# Nanobody design against a bacterial DUF4258 domain-containing protein

Target sequence: MITLEKTRKHFIENKVLYTSHAKHEMETDEFGSIKEEEVFQAVVNGEIIEAYKTDKPYPSVLINGKTIKNRPLHIVCSYSPENDIVIIITVYHPNPALWISFRRRK

Starting nanobody (VHH), numbered sequentially along the chain: EVQLVESGGGLVQAGESLRLSCAASGSIGLILDMGWYRQPPGKQREGVAAIKFHGNTKYAESVKGRFAISKANAKNTVYLQMNSLRPEDTAVYYCKVEDYGGEYWGQGTQVTVSS

This is the structural model for those sequences.
Amino acid sequence: MITLEKTRKHFIENKVLYTSHAKHEMETDEFGSIKEEEVFQAVVNGEIIEAYKTDKPYPSVLINGKTIKNRPLHIVCSYSPENDIVIIITVYHPNPALWISFRRRK
Amino acid sequence: EVQLVESGGGLVQAGESLRLSCAASGSIGLILDMGWYRQPPGKQREGVAAIKFHGNTKYAESVKGRFAISKANAKNTVYLQMNSLRPEDTAVYYCKVEDYGGEYWGQGTQVTVSS
């Protein structure tokens, strides 16, 4: 299971891969585009709020964090042990109409 | 291998309702998007409704107010409640499910609405 400490280390070491889905969601987010630097900011101060132990091909987690400008971000990521790389599966600005304090689903 | 099983189609009269379901099974990962498409007779496949991982929904203009999409994450299942059906809703309905590795399509379920 991936940890925040490992994820932060992989960002620092540039061992992160964004999927095509993640890049598309970042470019088209309804609250404005999301830059990769904002993703790292949110990971640095984030917390894991859900875990998906049965995700394929690797288990994944949902991270809730904020950019330095206080923008909330949700990041779904996993770890590929074969490639020693963190995979960013999706990123979005959580809709406050659908989330309680950006931590729990309504 | 991933399999999608649609159910709930059939023949109904105009004004009646149907509820479609689509269950994803096999080696599917975390589902990012789920949706329903339809192919009316002699026409191209068109989007009907979609629901994203984060819960946002989208609807084709022709079905807004009549159709409602929902999901049960624990069951990897998406539903389409179709109310106030019209003859022009007659089509083969396909579910689509996307994980980060790709997208998957069901084989389709026939919906026929007679006047």

All structures and binding outcomes described here were predicted by computation, not measured.

1. The first mutant, H54W in the binder's CDR2, came out behind the starting design in the prediction. H54 had rested against target Y92, whereas the tryptophan could not be placed reliably. The larger ring may have lacked room, and the starting design remained the current lead.

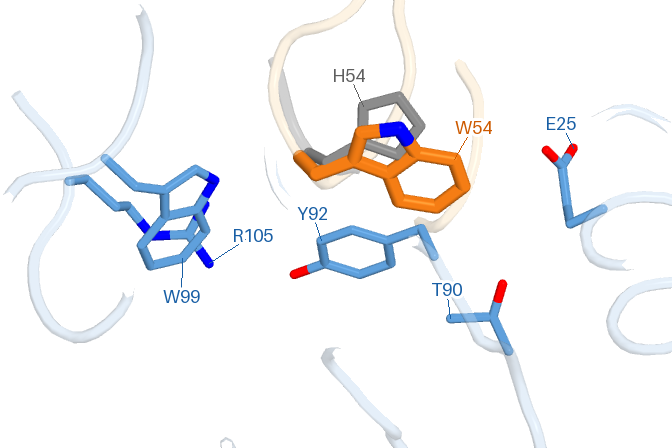
H54W is shown with the old side chain in gray, the new one in orange, and target E25, T90, Y92, W99 and R105 in blue. In every panel, a dashed line is a polar contact in that particular model; the description keeps to bonds found in a majority of the models.

2. Y100W, in CDR3, was predicted to be beneficial and became the current lead. The tyrosine had contacted target T19, P57 and I89. Tryptophan gave up T19 but spread across target K56, P57, Y58, S78, I87 and I89, and hydrogen-bonded to the K56 backbone. Its broader ring probably covered this largely nonpolar patch of loop and strand more fully.

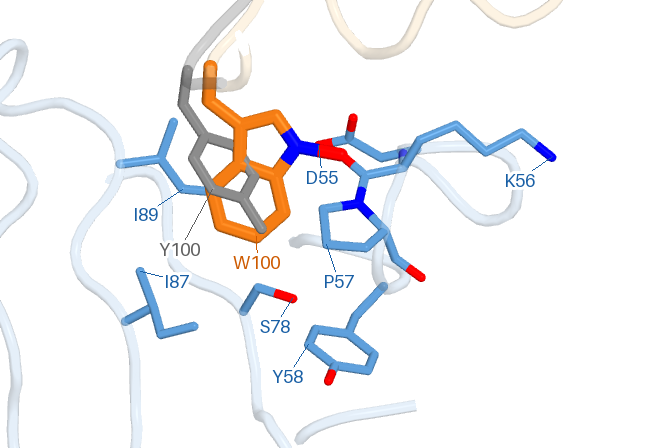
Y100W is shown with target K56, P57, Y58, S78, I87 and I89.

3. The predicted effect of H54G was positive, and the edit was carried forward. The histidine's contact with target Y92 gave way to a hydrogen bond from the glycine backbone to target W99, while binder N56 gained one to target N95. Removing the side chain may have let CDR2 settle closer to the target.

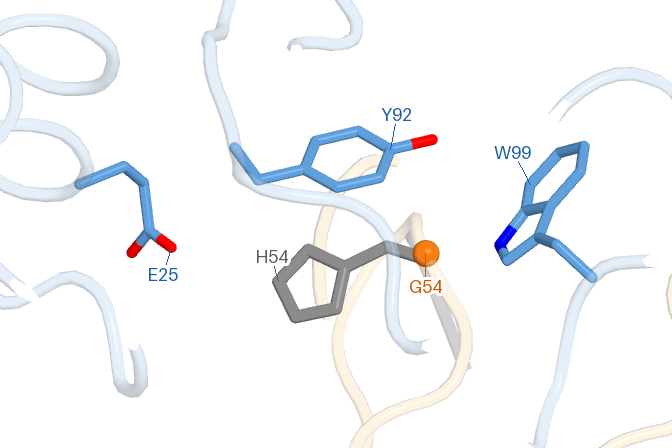
H54G is shown beside target E25, Y92 and W99.

4. G54F was predicted to be strongly damaging and was dropped. Glycine had bonded through its backbone to target W99, but phenylalanine had no well-defined position in the model. Together with H54W, this suggested that the site accommodated bulky rings poorly.

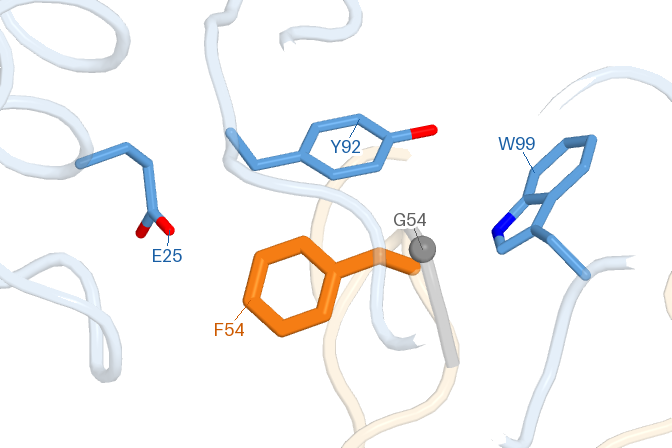
G54F is shown with target E25, Y92 and W99.

5. E103D, in CDR3, was predicted to be neutral, leaving the current lead unchanged. Neither acidic side chain made a lasting contact with the target, which probably explains why shortening it mattered little.

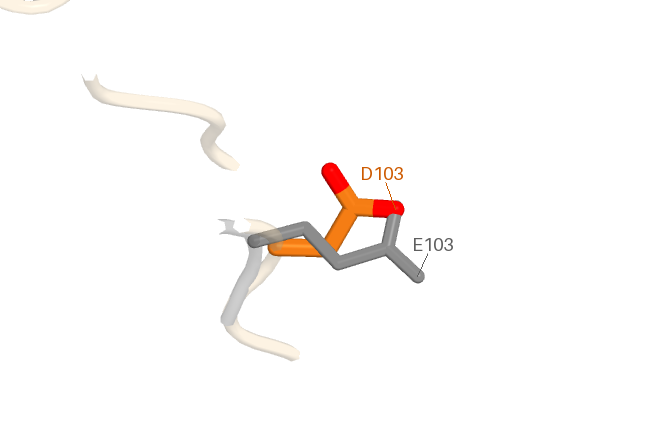
E103D is shown with no target residue near enough to be drawn.

6. G54S came out level with the current lead in the prediction and was not adopted. Serine kept the backbone hydrogen bond to target W99 and added contact with target Y92, while binder N56 lost its bond to target N95. A small side chain apparently fitted here, with the gain and loss perhaps cancelling.

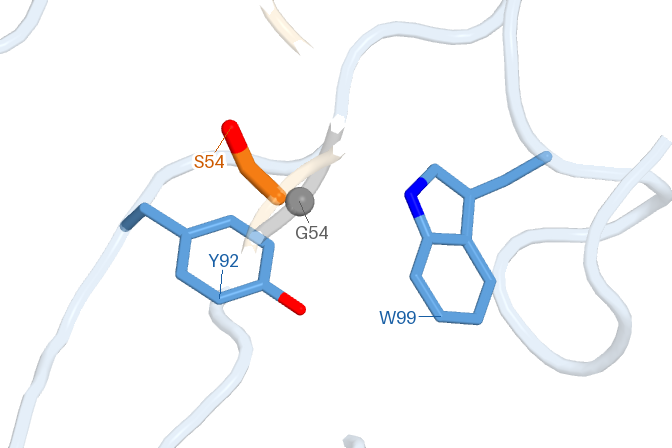
G54S is shown next to target Y92 and W99.

7. This mutant combined N56S in CDR2 with D99A and G101S in CDR3. It was predicted to be advantageous, and all three edits entered the current lead. Binder S56 kept the hydrogen bond to target E30 but not the one to target N95. Binder position 99 had no persistent contact before or after, and S101 only grazed target K56. Elsewhere, the backbone of binder F53 gained a hydrogen bond to target R105. That bond may have helped, but no single edit could be credited.

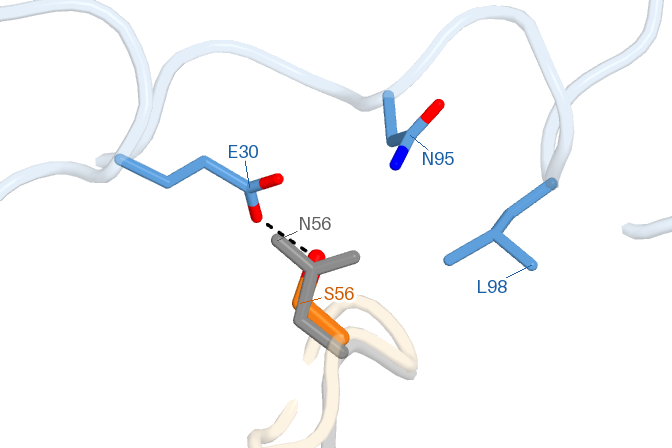
N56S is shown with target E30, N95 and L98.

8. W100I had a negative predicted effect, so tryptophan stayed. Of the broad patch covered by W100, isoleucine reached only target I89. Binder L30 also lost its backbone bond to target D55, and binder F53 its contact with target L62. Hydrophobic character alone seemed insufficient at this position without the reach of a large, flat ring.

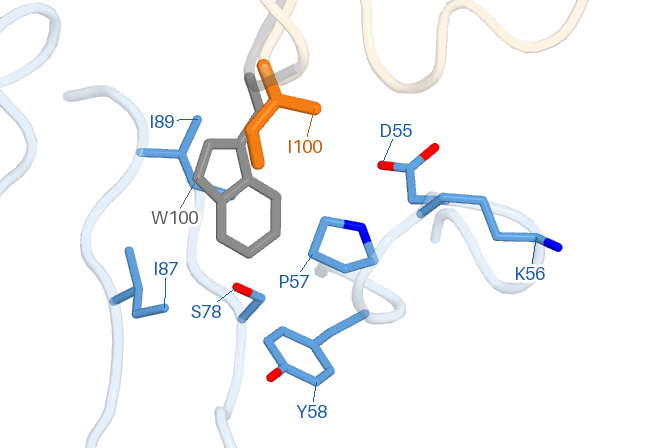
W100I is shown among target K56, P57, Y58, S78, I87 and I89.

9. F53N, in CDR2, came out far behind the current lead in the prediction. Phenylalanine had nestled among target Y52, L62, V76 and Y92, with its backbone bonded to target R105. The placement of asparagine was uncertain, but a small polar amide would plausibly be a poor partner for these aromatic and aliphatic side chains.

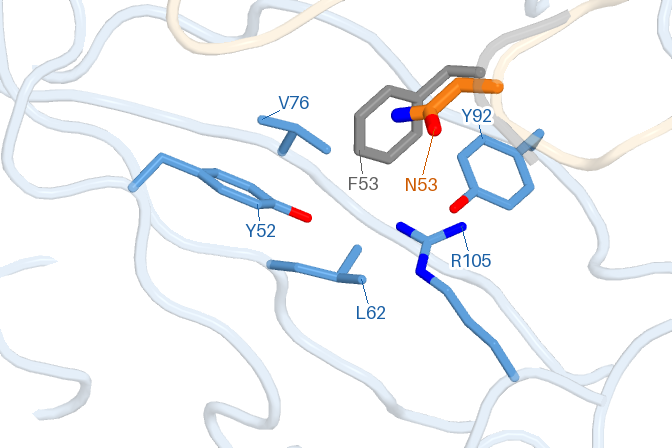
F53N is shown with target Y52, L62, V76, Y92 and R105.

10. S27R in CDR1, together with G54A and G55A in CDR2, was predicted to be strongly deleterious, and none was kept. S27 had lightly brushed target K56, and arginine put a positive charge beside that lysine. Binder A54 contacted target Y92 but lacked the bond to target W99, while A55, like the glycine before it, only skimmed target L98. Binder F53 lost contact with target L62, and binder S56 its bond to target E30. Charge repulsion or a distorted CDR2 turn could each have contributed, and this mutant did not separate them.

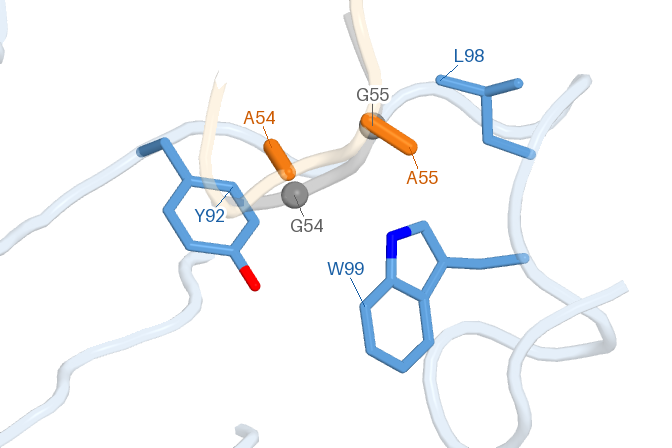
G54A and G55A are shown near target Y92, L98 and W99.

11. E98D, in CDR3, was predicted to be tolerated, with no gain over the current lead, which kept E98. Glutamate had lain against target H21 and hydrogen-bonded to it, whereas the shorter aspartate made no stable contact. That interaction therefore appeared to contribute little.

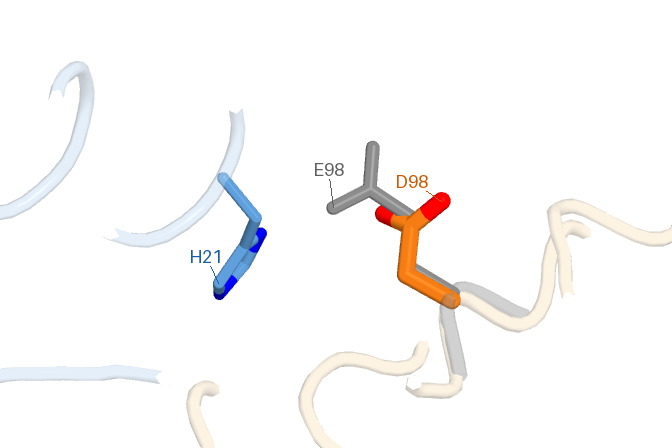
E98D is shown with target H21.

12. For L30F, in CDR1, the predicted effect was strongly negative, and leucine was retained. Phenylalanine kept the contacts with target Y52 and D55 and reached target V76 and I89, but the backbone hydrogen bond to D55 disappeared. Binder L32 shifted from target I89 to T90, while binder F53 and W100 lost target L62 and K56, respectively. The ring seemed to win its extra contacts by unsettling its neighbours.

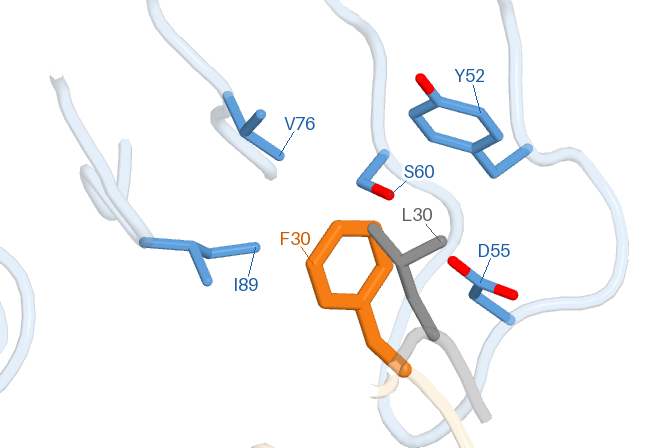
L30F is shown with target Y52, D55, S60, V76 and I89.

13. F53I fell far behind the current lead in the prediction. Isoleucine preserved the contact with target Y92 and the backbone bond to target R105, but no longer met target Y52, L62 or V76. Since both polar and aliphatic replacements fared badly, the size and shape of the phenyl ring probably mattered.

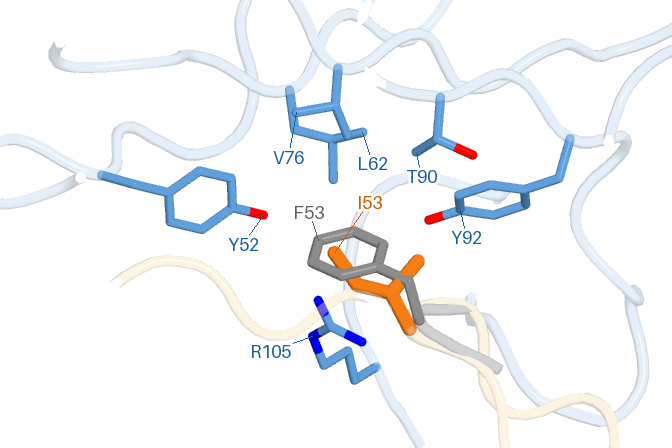
F53I is shown amid target Y52, L62, V76, T90, Y92 and R105.

14. L32A, in CDR1, was predicted to be highly damaging and was discarded. Leucine had sat against target H21 and I89, and alanine held neither. Binder I31 picked up target Y52, V76 and I89, but binder L30 lost its packing against target D55, binder E98 its bond to target H21, and binder W100 its contact with target K56. CDR1 may have rearranged around the vacated space without making up for the leucine.

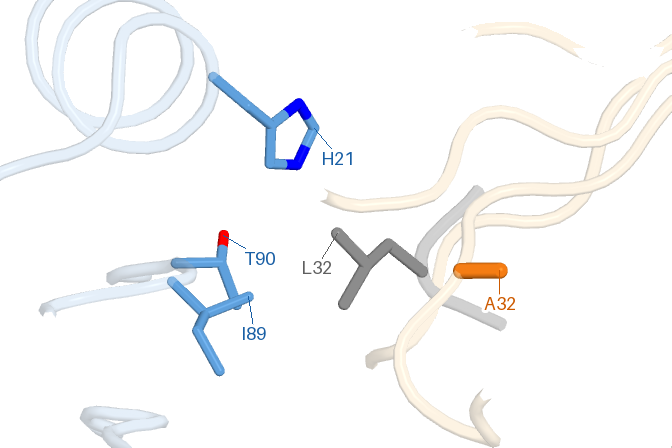
L32A is shown beside target H21, I89 and T90.

15. A mutant carrying D33Y in CDR1, G55R in CDR2 and S101R in CDR3 came out behind the current lead in the prediction. D33Y removed a negative charge near target E25, although the tyrosine found no consistent partner. Binder positions 55 and 101 had made only glancing contacts, whereas R55 formed a salt bridge with target E25 and leaned on target Y92, and R101 lay against target K56. However, the hydrogen bonds from binder F53 to target R105 and from binder S56 to target E30 were lost. These losses may have outweighed the better charge pairing at E25, though the edit responsible was not isolated.

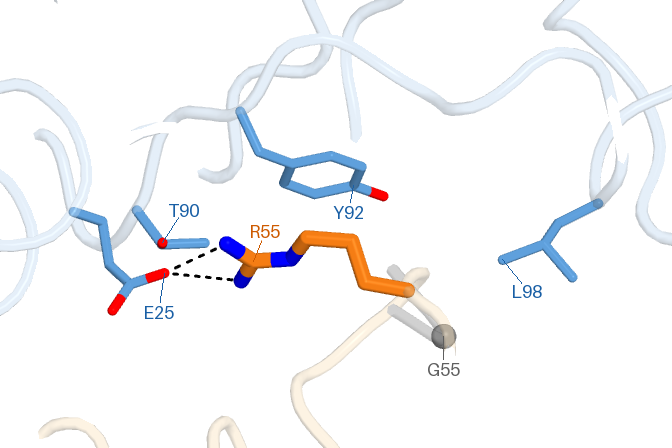
G55R is shown with target E25, T90, Y92 and L98.

16. L30A was predicted to be strongly deleterious and was not carried forward. Alanine still touched target D55 and kept the backbone bond to it, but lost target Y52, and binder W100 lost contact with target K56. Taken with L30F, this suggested a need for a medium-sized side chain, long enough to reach Y52 without crowding the interface.

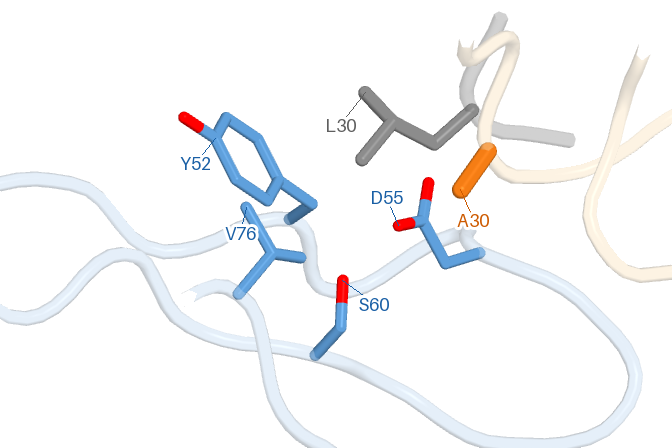
L30A is shown near target Y52, D55, S60 and V76.

17. G29V, in CDR1, had a large negative predicted effect, so glycine remained. It had made faint contacts with target T54, D55 and K56. Valine kept those with D55 and K56, and binder L30 gained contact with target I89. These small shifts did not explain the outcome, although the loop may have needed a backbone shape that a branched residue adopts poorly.

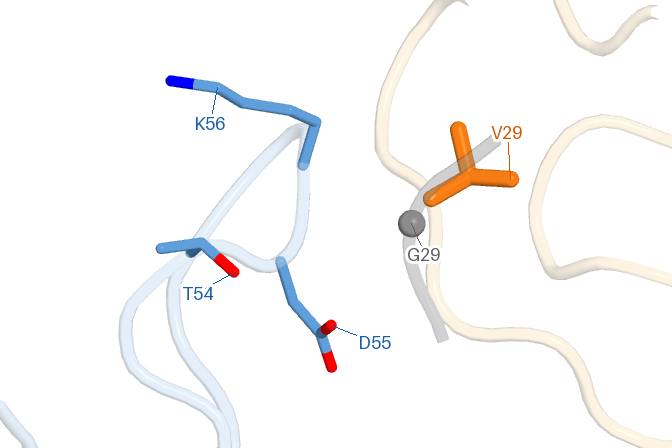
G29V is shown with target T54, D55 and K56.

The best design overall was mutant 7, which carried H54G, N56S, D99A, Y100W and G101S. It came out far ahead of the starting nanobody in the prediction, and its interface was modelled with moderate confidence.

Final sequence: EVQLVESGGGLVQAGESLRLSCAASGSIGLILDMGWYRQPPGKQREGVAAIKFGGSTKYAESVKGRFAISKANAKNTVYLQMNSLRPEDTAVYYCKVEAWSGEYWGQGTQVTVSS

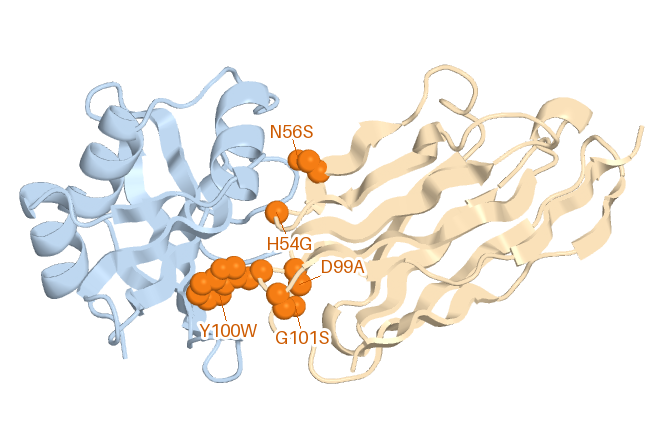
The whole final complex is shown with the target in pale blue, the binder in pale orange, and side chains that differ from the start as orange spheres.

Against this target, the predictions favored an interface carried by closely fitted hydrophobic side chains at binder positions 30, 32, 53 and 100. Tryptophan did best at 100, spanning the target's K56–Y58 loop and strand residues S78, I87 and I89. Phenylalanine was preferred at 53, among target Y52, L62, V76 and Y92. Leucine was preferred at 30, against target Y52 and D55, and at 32, against target H21 and I89.

Around this core, the predictions favored glycine or serine at binder position 54 and glycine over valine at 29. The best design also had hydrogen bonds from its backbone to target D55, W99 and R105, a hydrogen bond from binder S56 to target E30, and a salt bridge from binder K52, which was never varied, to target E25. Binder positions 98 and 103 tolerated aspartate. The predictions argued against shrinking the hydrophobic anchors, placing bulky rings at 30 or 54, and adding new contacts at the expense of existing hydrogen bonds and neighbouring packing.